Scientist: The target is a DUF3572 family protein from Sphingomonadales: MPGHDKSADRDERTPEVFALEALGWALTDEKRAERLLSLTGLTPERLRHGIDDRSVQAAVLDFLAGHEPDLVAAADALNTKPETLVAAAKELNA

The starting antibody Fv, with VH and VL each numbered sequentially, is: VH: EVQLVQSGAEVKKPGSSVKVSCKASGGSIIFMLISWVRQAPGQGLEWMGAILPILRKTNYAQKFQGRVTITADESTSTAYMELSSLRSEDTAVYYCARMQYGPSSRLYWGQGTLVTVSS VL: NFMLTQPHSVSESPGKTVTISCTRSSGSISHGNLQWYQQRPGSAPTTVIYFYNKRPSGVPDRFSGSIDSSSNSASLTISGLKTEDEADYYCQSLRYSDLLAVFGGGTKLTVL

Predicted structure:
Amino acid sequence: MPGHDKSADRDERTPEVFALEALGWALTDEKRAERLLSLTGLTPERLRHGIDDRSVQAAVLDFLAGHEPDLVAAADALNTKPETLVAAAKELNA
Amino acid sequence: EVQLVQSGAEVKKPGSSVKVSCKASGGSIIFMLISWVRQAPGQGLEWMGAILPILRKTNYAQKFQGRVTITADESTSTAYMELSSLRSEDTAVYYCARMQYGPSSRLYWGQGTLVTVSS
Amino acid sequence: NFMLTQPHSVSESPGKTVTISCTRSSGSISHGNLQWYQQRPGSAPTTVIYFYNKRPSGVPDRFSGSIDSSSNSASLTISGLKTEDEADYYCQSLRYSDLLAVFGGGTKLTVL
């Protein structure tokens, strides 16, 4: 498919990948990272040892879904839509 | 305002190691994505690797895998890059850079550390 | 892994507009993140664009970034060129999931 990028349109990223990308994005801003840890109750130790746990991944996306400015900023930074991140959160919580 | 301050220039012999430090001021390093990038004389920027200290997650460029170790000391807000088995082609300016993502973040570069490898 | 390709050099007159391209070899230019750095001789690089098209505080609005999915490329555009814009410019992409950074080869901008 020369010259035409379909990855954003198809967006093959799984809810787990979205959570990991969202976490990476959030943790590189000190104030957002502090809010994430405070509001989710996650600790650096929990993140280091449990990032592959579905509950940890869901908590990260739930943090975004609970605060629209962060949700919109995350969607922009990850080249996706806010609705997509919310759907991923819902799927991880199912 | 976050500043990255690097250790001073070093002259090293081939086969030895160098450890360059990068101290962050104005914030905790635990939340900083720190990359190490070098630049040989007259050449472009070459990424060596990165660390995200809160996750203790590192990645190294394939070219440097096995020779580079990137670490962070949260108590002193300092990142380190150690390059072993030095060769003359490792002569370069070594930069640390904070890579931040989001509307309230800025990307910061340290001042650079010249490492000269000569016999 | 992928590569970012930039032209080796570009030149333009003061007051004019220049565009520097950054083409990704595999995978989508829009996937991940992309920055532009300016480096003057003897100095550390500084960020002029982050997240494809955003300017850090203090960067003039004559610097802008864009992407073109059809050519799988990003662009840095500098309008109203000034002699102090003469520098090397690098694009850099970051993949969050594994912290992989890729730099373009750099573009020397000459302002006549």

Colleague: The complexes we discuss are computer models, so both the structures and the binding outcomes are predicted rather than measured.

Scientist: What happens in the first trial, VH leucine 33 to threonine in CDR-H1?

Colleague: It is predicted to diminish binding. Leu33 packs against target Thr28, whereas the threonine variant cannot be placed reliably on the target. A shorter, more polar side chain probably makes a poorer partner for the methyl group of Thr28.

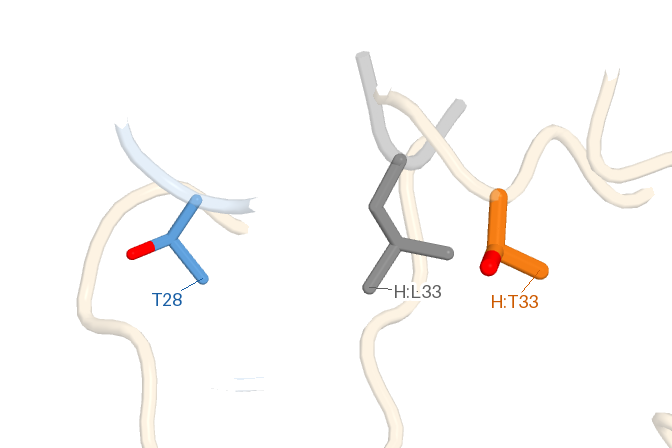
VH leucine 33 to threonine beside target Thr28, with the old side chain gray, the new one orange and the target blue. These views use one predicted model apiece and draw its polar contacts as dashes; the discussion ignores those that don't recur across predictions.

Scientist: And VH glycine 102 to alanine, in CDR-H3?

Colleague: That ranks lower than the starting design. Gly102 has no persistent target contact, and the variant's position is uncertain, so contacts don't explain the result. The loop may need glycine's small size or backbone freedom.

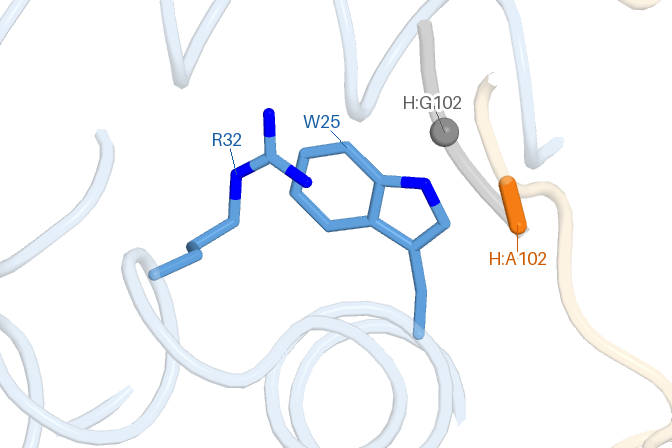
VH glycine 102 to alanine, overlaid on the earlier pose, with target Trp25 and Arg32.

Scientist: What about VL histidine 31 to serine, in CDR-L1?

Colleague: The calculation disfavors it. His31 only grazes target Ser7, Arg13 and Asn79, yet with serine no dependable arrangement emerges. The imidazole ring may offer useful reach toward these target loops that serine lacks.

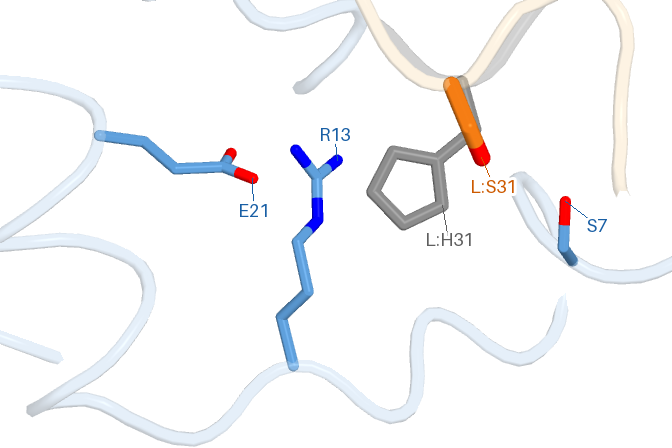
VL histidine 31 to serine, overlaid on the earlier pose, with target Ser7, Arg13 and Glu21.

Scientist: How does VH serine 28 to tyrosine fare in CDR-H1?

Colleague: It is predicted to be damaging. Ser28 lightly brushes target Glu30, and the tyrosine variant has no well-defined placement. A bulky ring may be hard to accommodate at this acidic edge.

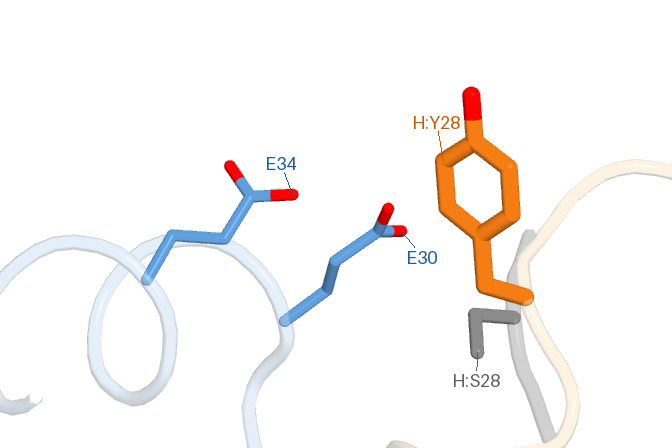
VH serine 28 to tyrosine, with target Glu30 and Glu34.

Scientist: Suppose the substitution is VH leucine 33 to valine?

Colleague: That ranks far lower, and the starting design remains the current lead. Leucine's packing on target Thr28 gives way to a complex too uncertain to interpret. Valine is nonpolar, so polarity alone cannot explain both results here. Valine and threonine are both shorter than leucine and branch next to the backbone, which suggests that reach and shape matter.

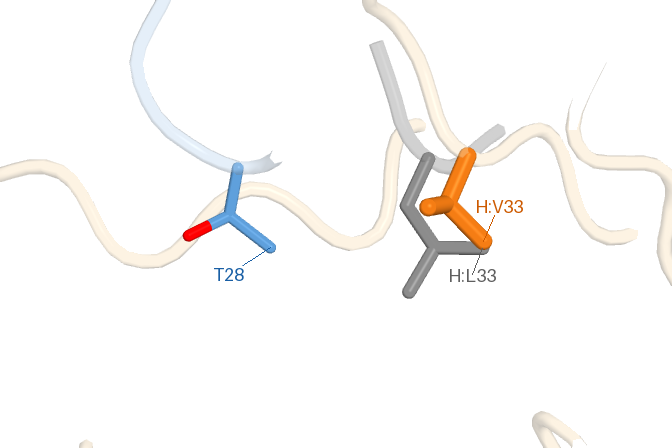
VH leucine 33 to valine, with target Thr28.

Scientist: In CDR-H2, what does VH leucine 55 to methionine do?

Colleague: It is predicted to boost binding, and the variant becomes the current lead. Leucine rests against target Leu23, Leu27 and Leu47, while methionine keeps Leu27 and Leu47. The binder also shifts, and VH Phe31 loses its contact with target Leu37. A flexible, nonpolar side chain plausibly suits this leucine patch, but the contacts don't account for the gain.

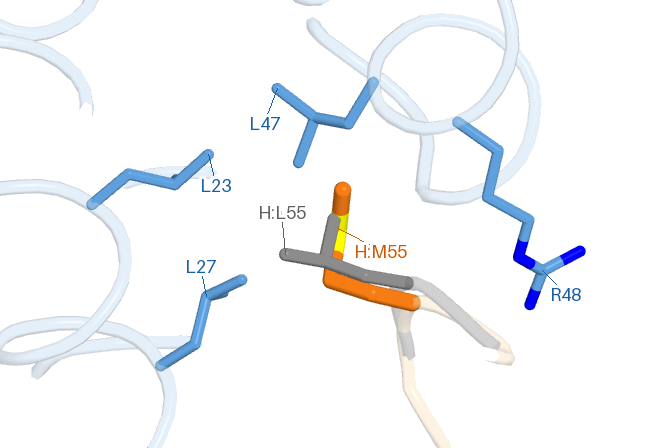
VH leucine 55 to methionine, with target Leu23, Leu27, Leu47 and Arg48.

Scientist: With Met55 carried forward, how about VH phenylalanine 31 to leucine in CDR-H1?

Colleague: The calculation strongly disfavors it. Phe31 lies against Glu30 and Ala33 on a target helix, and the leucine variant finds no convincing fit. The broad, flat ring probably covers that surface in a way a branched aliphatic group cannot.

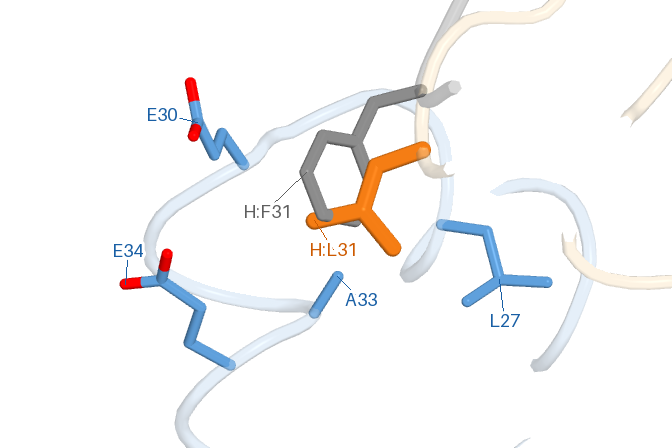
VH phenylalanine 31 to leucine, with target Leu27, Glu30, Ala33 and Glu34.

Scientist: What comes of VH arginine 106 to threonine, in CDR-H3?

Colleague: It is predicted to diminish binding sharply. Arg106 makes only glancing contact with target Thr28 and Asp29, and the variant's placement is unresolved. Losing a positive charge near Asp29, or support for the loop, could matter, though such light contacts hardly explain so large an effect.

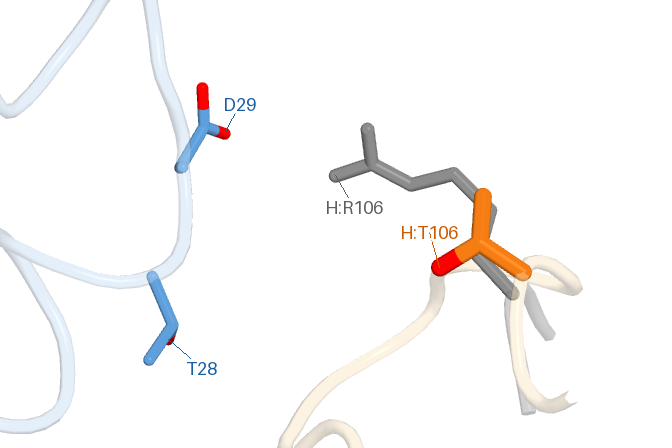
VH arginine 106 to threonine, overlaid on the earlier pose, with target Thr28 and Asp29.

Scientist: And VH arginine 56 to aspartate, in CDR-H2?

Colleague: This ranks far lower than the current lead. Arg56 packs against target Arg48 despite their like charges. Aspartate might seem the natural partner, but it yields no trustworthy pose. Arginines can stack their flat guanidinium groups and long side chains, so that packing may be worth more here than an opposite charge on a short residue.

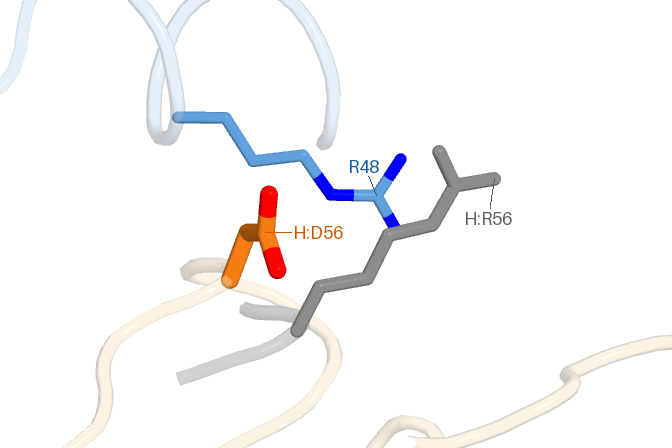
VH arginine 56 to aspartate, with target Arg48.

Scientist: Over in CDR-L3, what about VL tyrosine 96 to tryptophan?

Colleague: The substitution is predicted to be damaging. Tyr96 packs against target Glu21 and Leu78 and hydrogen-bonds to the backbone of Ala77. Tryptophan spreads across target Glu21, Gly24, Trp25, Thr28, Ala77 and Leu78, but lacks that bond.

The binder moves as well. VH Glu74 gains a salt bridge to target Arg48, but VH Phe31 leaves target Glu30, and VH Ile54 loses both its packing on target Leu27 and its backbone hydrogen bond to Arg48. The larger ring seems to gain local contact at the expense of the fit elsewhere.

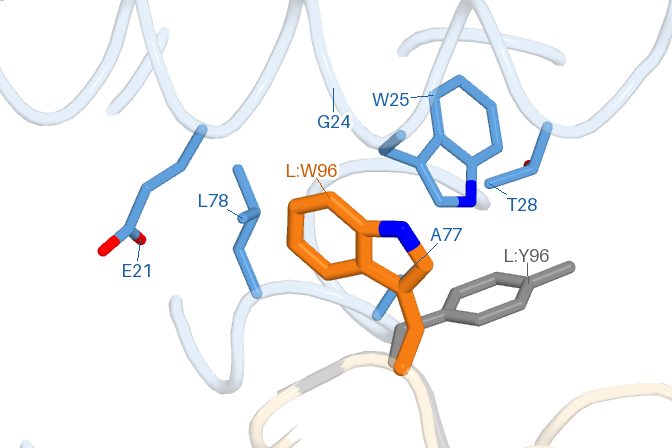
VL tyrosine 96 to tryptophan, with the old binder overlaid on the new pose and target Glu21, Gly24, Trp25, Thr28, Ala77 and Leu78.

Scientist: How does VH tyrosine 101 to serine turn out, in CDR-H3?

Colleague: It ranks higher and is carried forward. Tyrosine packs against target Gly24, Trp25 and Thr28, whereas serine hydrogen-bonds to the backbone of Thr28. VL Tyr52 also gains contact with target Asn79. A small hydroxyl-bearing residue may let the loop settle against the helix, with a well-placed bond outweighing the lost ring.

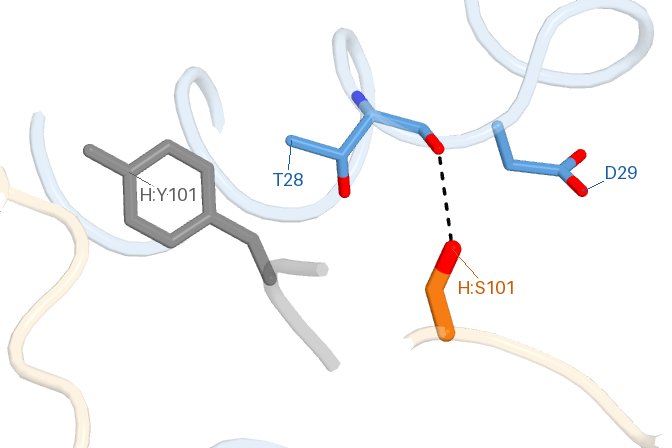
VH tyrosine 101 to serine, with the old binder overlaid on the new pose and target Thr28 and Asp29.

Scientist: In the same loop, what about VH methionine 99 to phenylalanine?

Colleague: The calculation favors it, so Phe99 joins the current lead. Neither residue touches the target consistently, leaving the gain unexplained by contacts. The more rigid ring might support the loop from within the antibody.

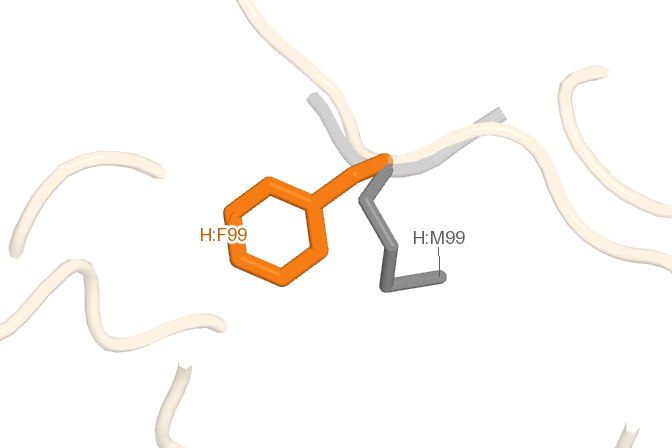
VH methionine 99 to phenylalanine, with no target residue near enough to draw.

Scientist: What is the outcome for VH isoleucine 30 to leucine, in CDR-H1?

Colleague: It is predicted to be tolerated, ranking about the same, so isoleucine stays. Ile30 meets target Pro44 in the starting design, but has no lasting target contact in the current lead, and neither does leucine. That may be why exchanging these isomers matters little.

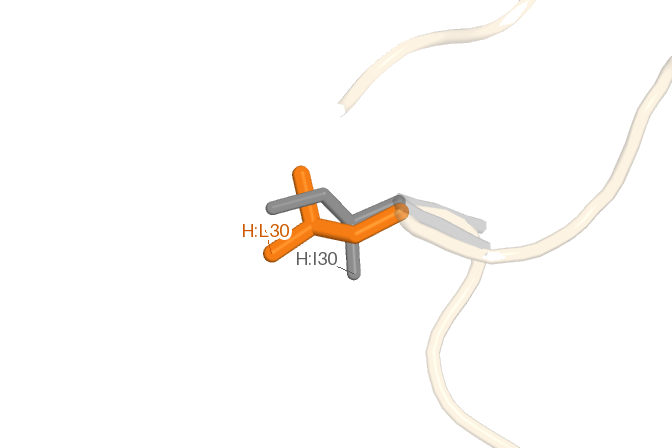
VH isoleucine 30 to leucine, with no target residue near enough to draw.

Scientist: And VL arginine 95 to tyrosine, in CDR-L3?

Colleague: That is predicted to be advantageous, and it enters the current lead. Arginine only skims target Glu21, while tyrosine packs against it. VL Lys54 gains packing on target Asp76, although VL Tyr96 loses its packing on Glu21 and VL Asp98 comes close to that residue's like charge. A ring lying against the glutamate appears more useful than a loosely placed positive charge.

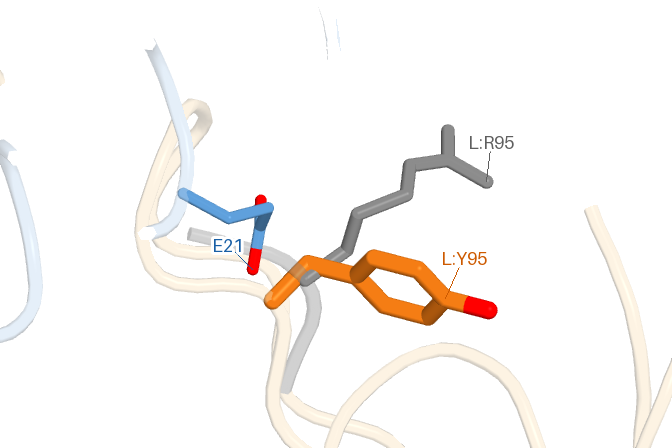
VL arginine 95 to tyrosine, with target Glu21.

Scientist: What does VL tyrosine 52 to isoleucine do in CDR-L2?

Colleague: Predicted binding is essentially unchanged, and Tyr52 is retained. Both side chains rest against target Asn79, suggesting that this contact needs neither an aromatic ring nor a hydroxyl.

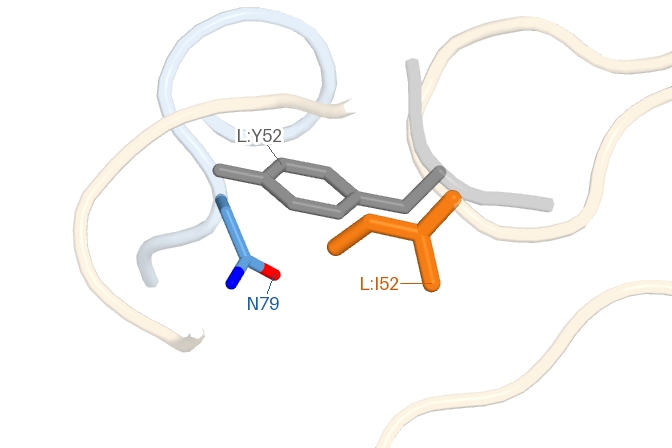
VL tyrosine 52 to isoleucine, with target Asn79.

Scientist: How about VH methionine 55 to leucine in this background?

Colleague: The two rank about level, so Met55 stays. Methionine contacts target Leu27, Leu47 and Arg48, and leucine keeps Leu27 and Leu47. Methionine's earlier advantage may therefore depend on the surrounding sequence, since either seems to cover the hydrophobic patch adequately here.

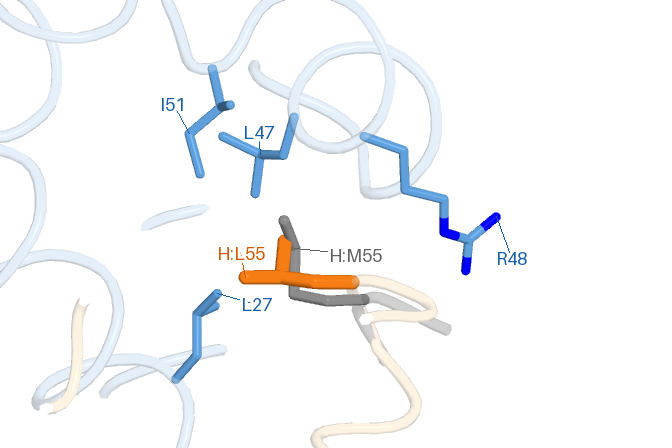
VH methionine 55 to leucine, with target Leu27, Leu47, Arg48 and Ile51.

Scientist: Which design comes out best overall?

Colleague: The one combining VH leucine 55 to methionine, VH methionine 99 to phenylalanine, VH tyrosine 101 to serine and VL arginine 95 to tyrosine. It ranks far higher than the start, and its interface is predicted with confidence.

Its sequence is: VH: EVQLVQSGAEVKKPGSSVKVSCKASGGSIIFMLISWVRQAPGQGLEWMGAILPIMRKTNYAQKFQGRVTITADESTSTAYMELSSLRSEDTAVYYCARFQSGPSSRLYWGQGTLVTVSS VL: NFMLTQPHSVSESPGKTVTISCTRSSGSISHGNLQWYQQRPGSAPTTVIYFYNKRPSGVPDRFSGSIDSSSNSASLTISGLKTEDEADYYCQSLYYSDLLAVFGGGTKLTVL

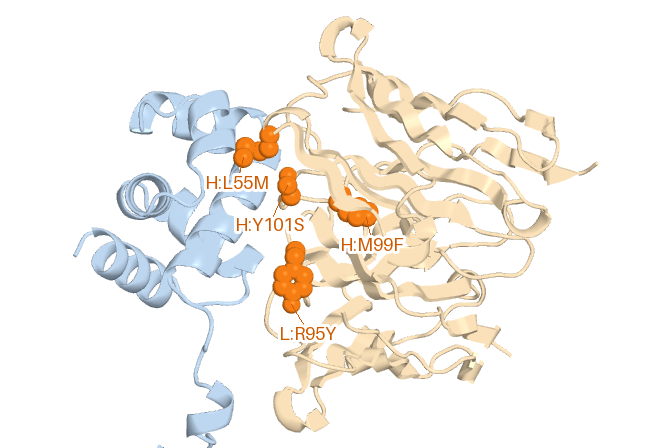
The whole final complex, with the target pale blue, the binder pale orange and side chains that differ from the start as orange spheres.

Scientist: So what does this target want from a binder?

Colleague: On VH, the predictions favor well-shaped nonpolar side chains against the target's helices: aromatic Phe31 on Glu30 and Ala33, Leu33 reaching Thr28, and methionine or leucine at 55 over Leu27 and Leu47. VH Ile54 adds packing on target Leu27 and Pro44 and a backbone hydrogen bond to Arg48, beside which VH Arg56 is preferred to aspartate. In CDR-H3 they favor a small hydrogen-bonding serine at 101, along with Phe99, Gly102 and Arg106, whose roles may be indirect.

On VL, they favor tyrosine at 95 against target Glu21, tyrosine at 96 against target Gly24 and Trp25, and histidine at 31 against target Arg13. Position 52 accepts tyrosine or isoleucine beside target Asn79. The modeled interface also has VL Ser97 hydrogen-bonding to target Glu21, VL Phe51 resting on target Ala77 and VL Lys54 forming a salt bridge with target Asp76, though no trial varies them.

The predictions argue against short, beta-branched residues at VH 33, leucine at VH 31, shorter replacements for the arginines at VH 56 and 106, and added bulk at VH 28, VH 102 or VL 96. Neither wider contact nor an opposite charge is enough by itself to improve predicted binding.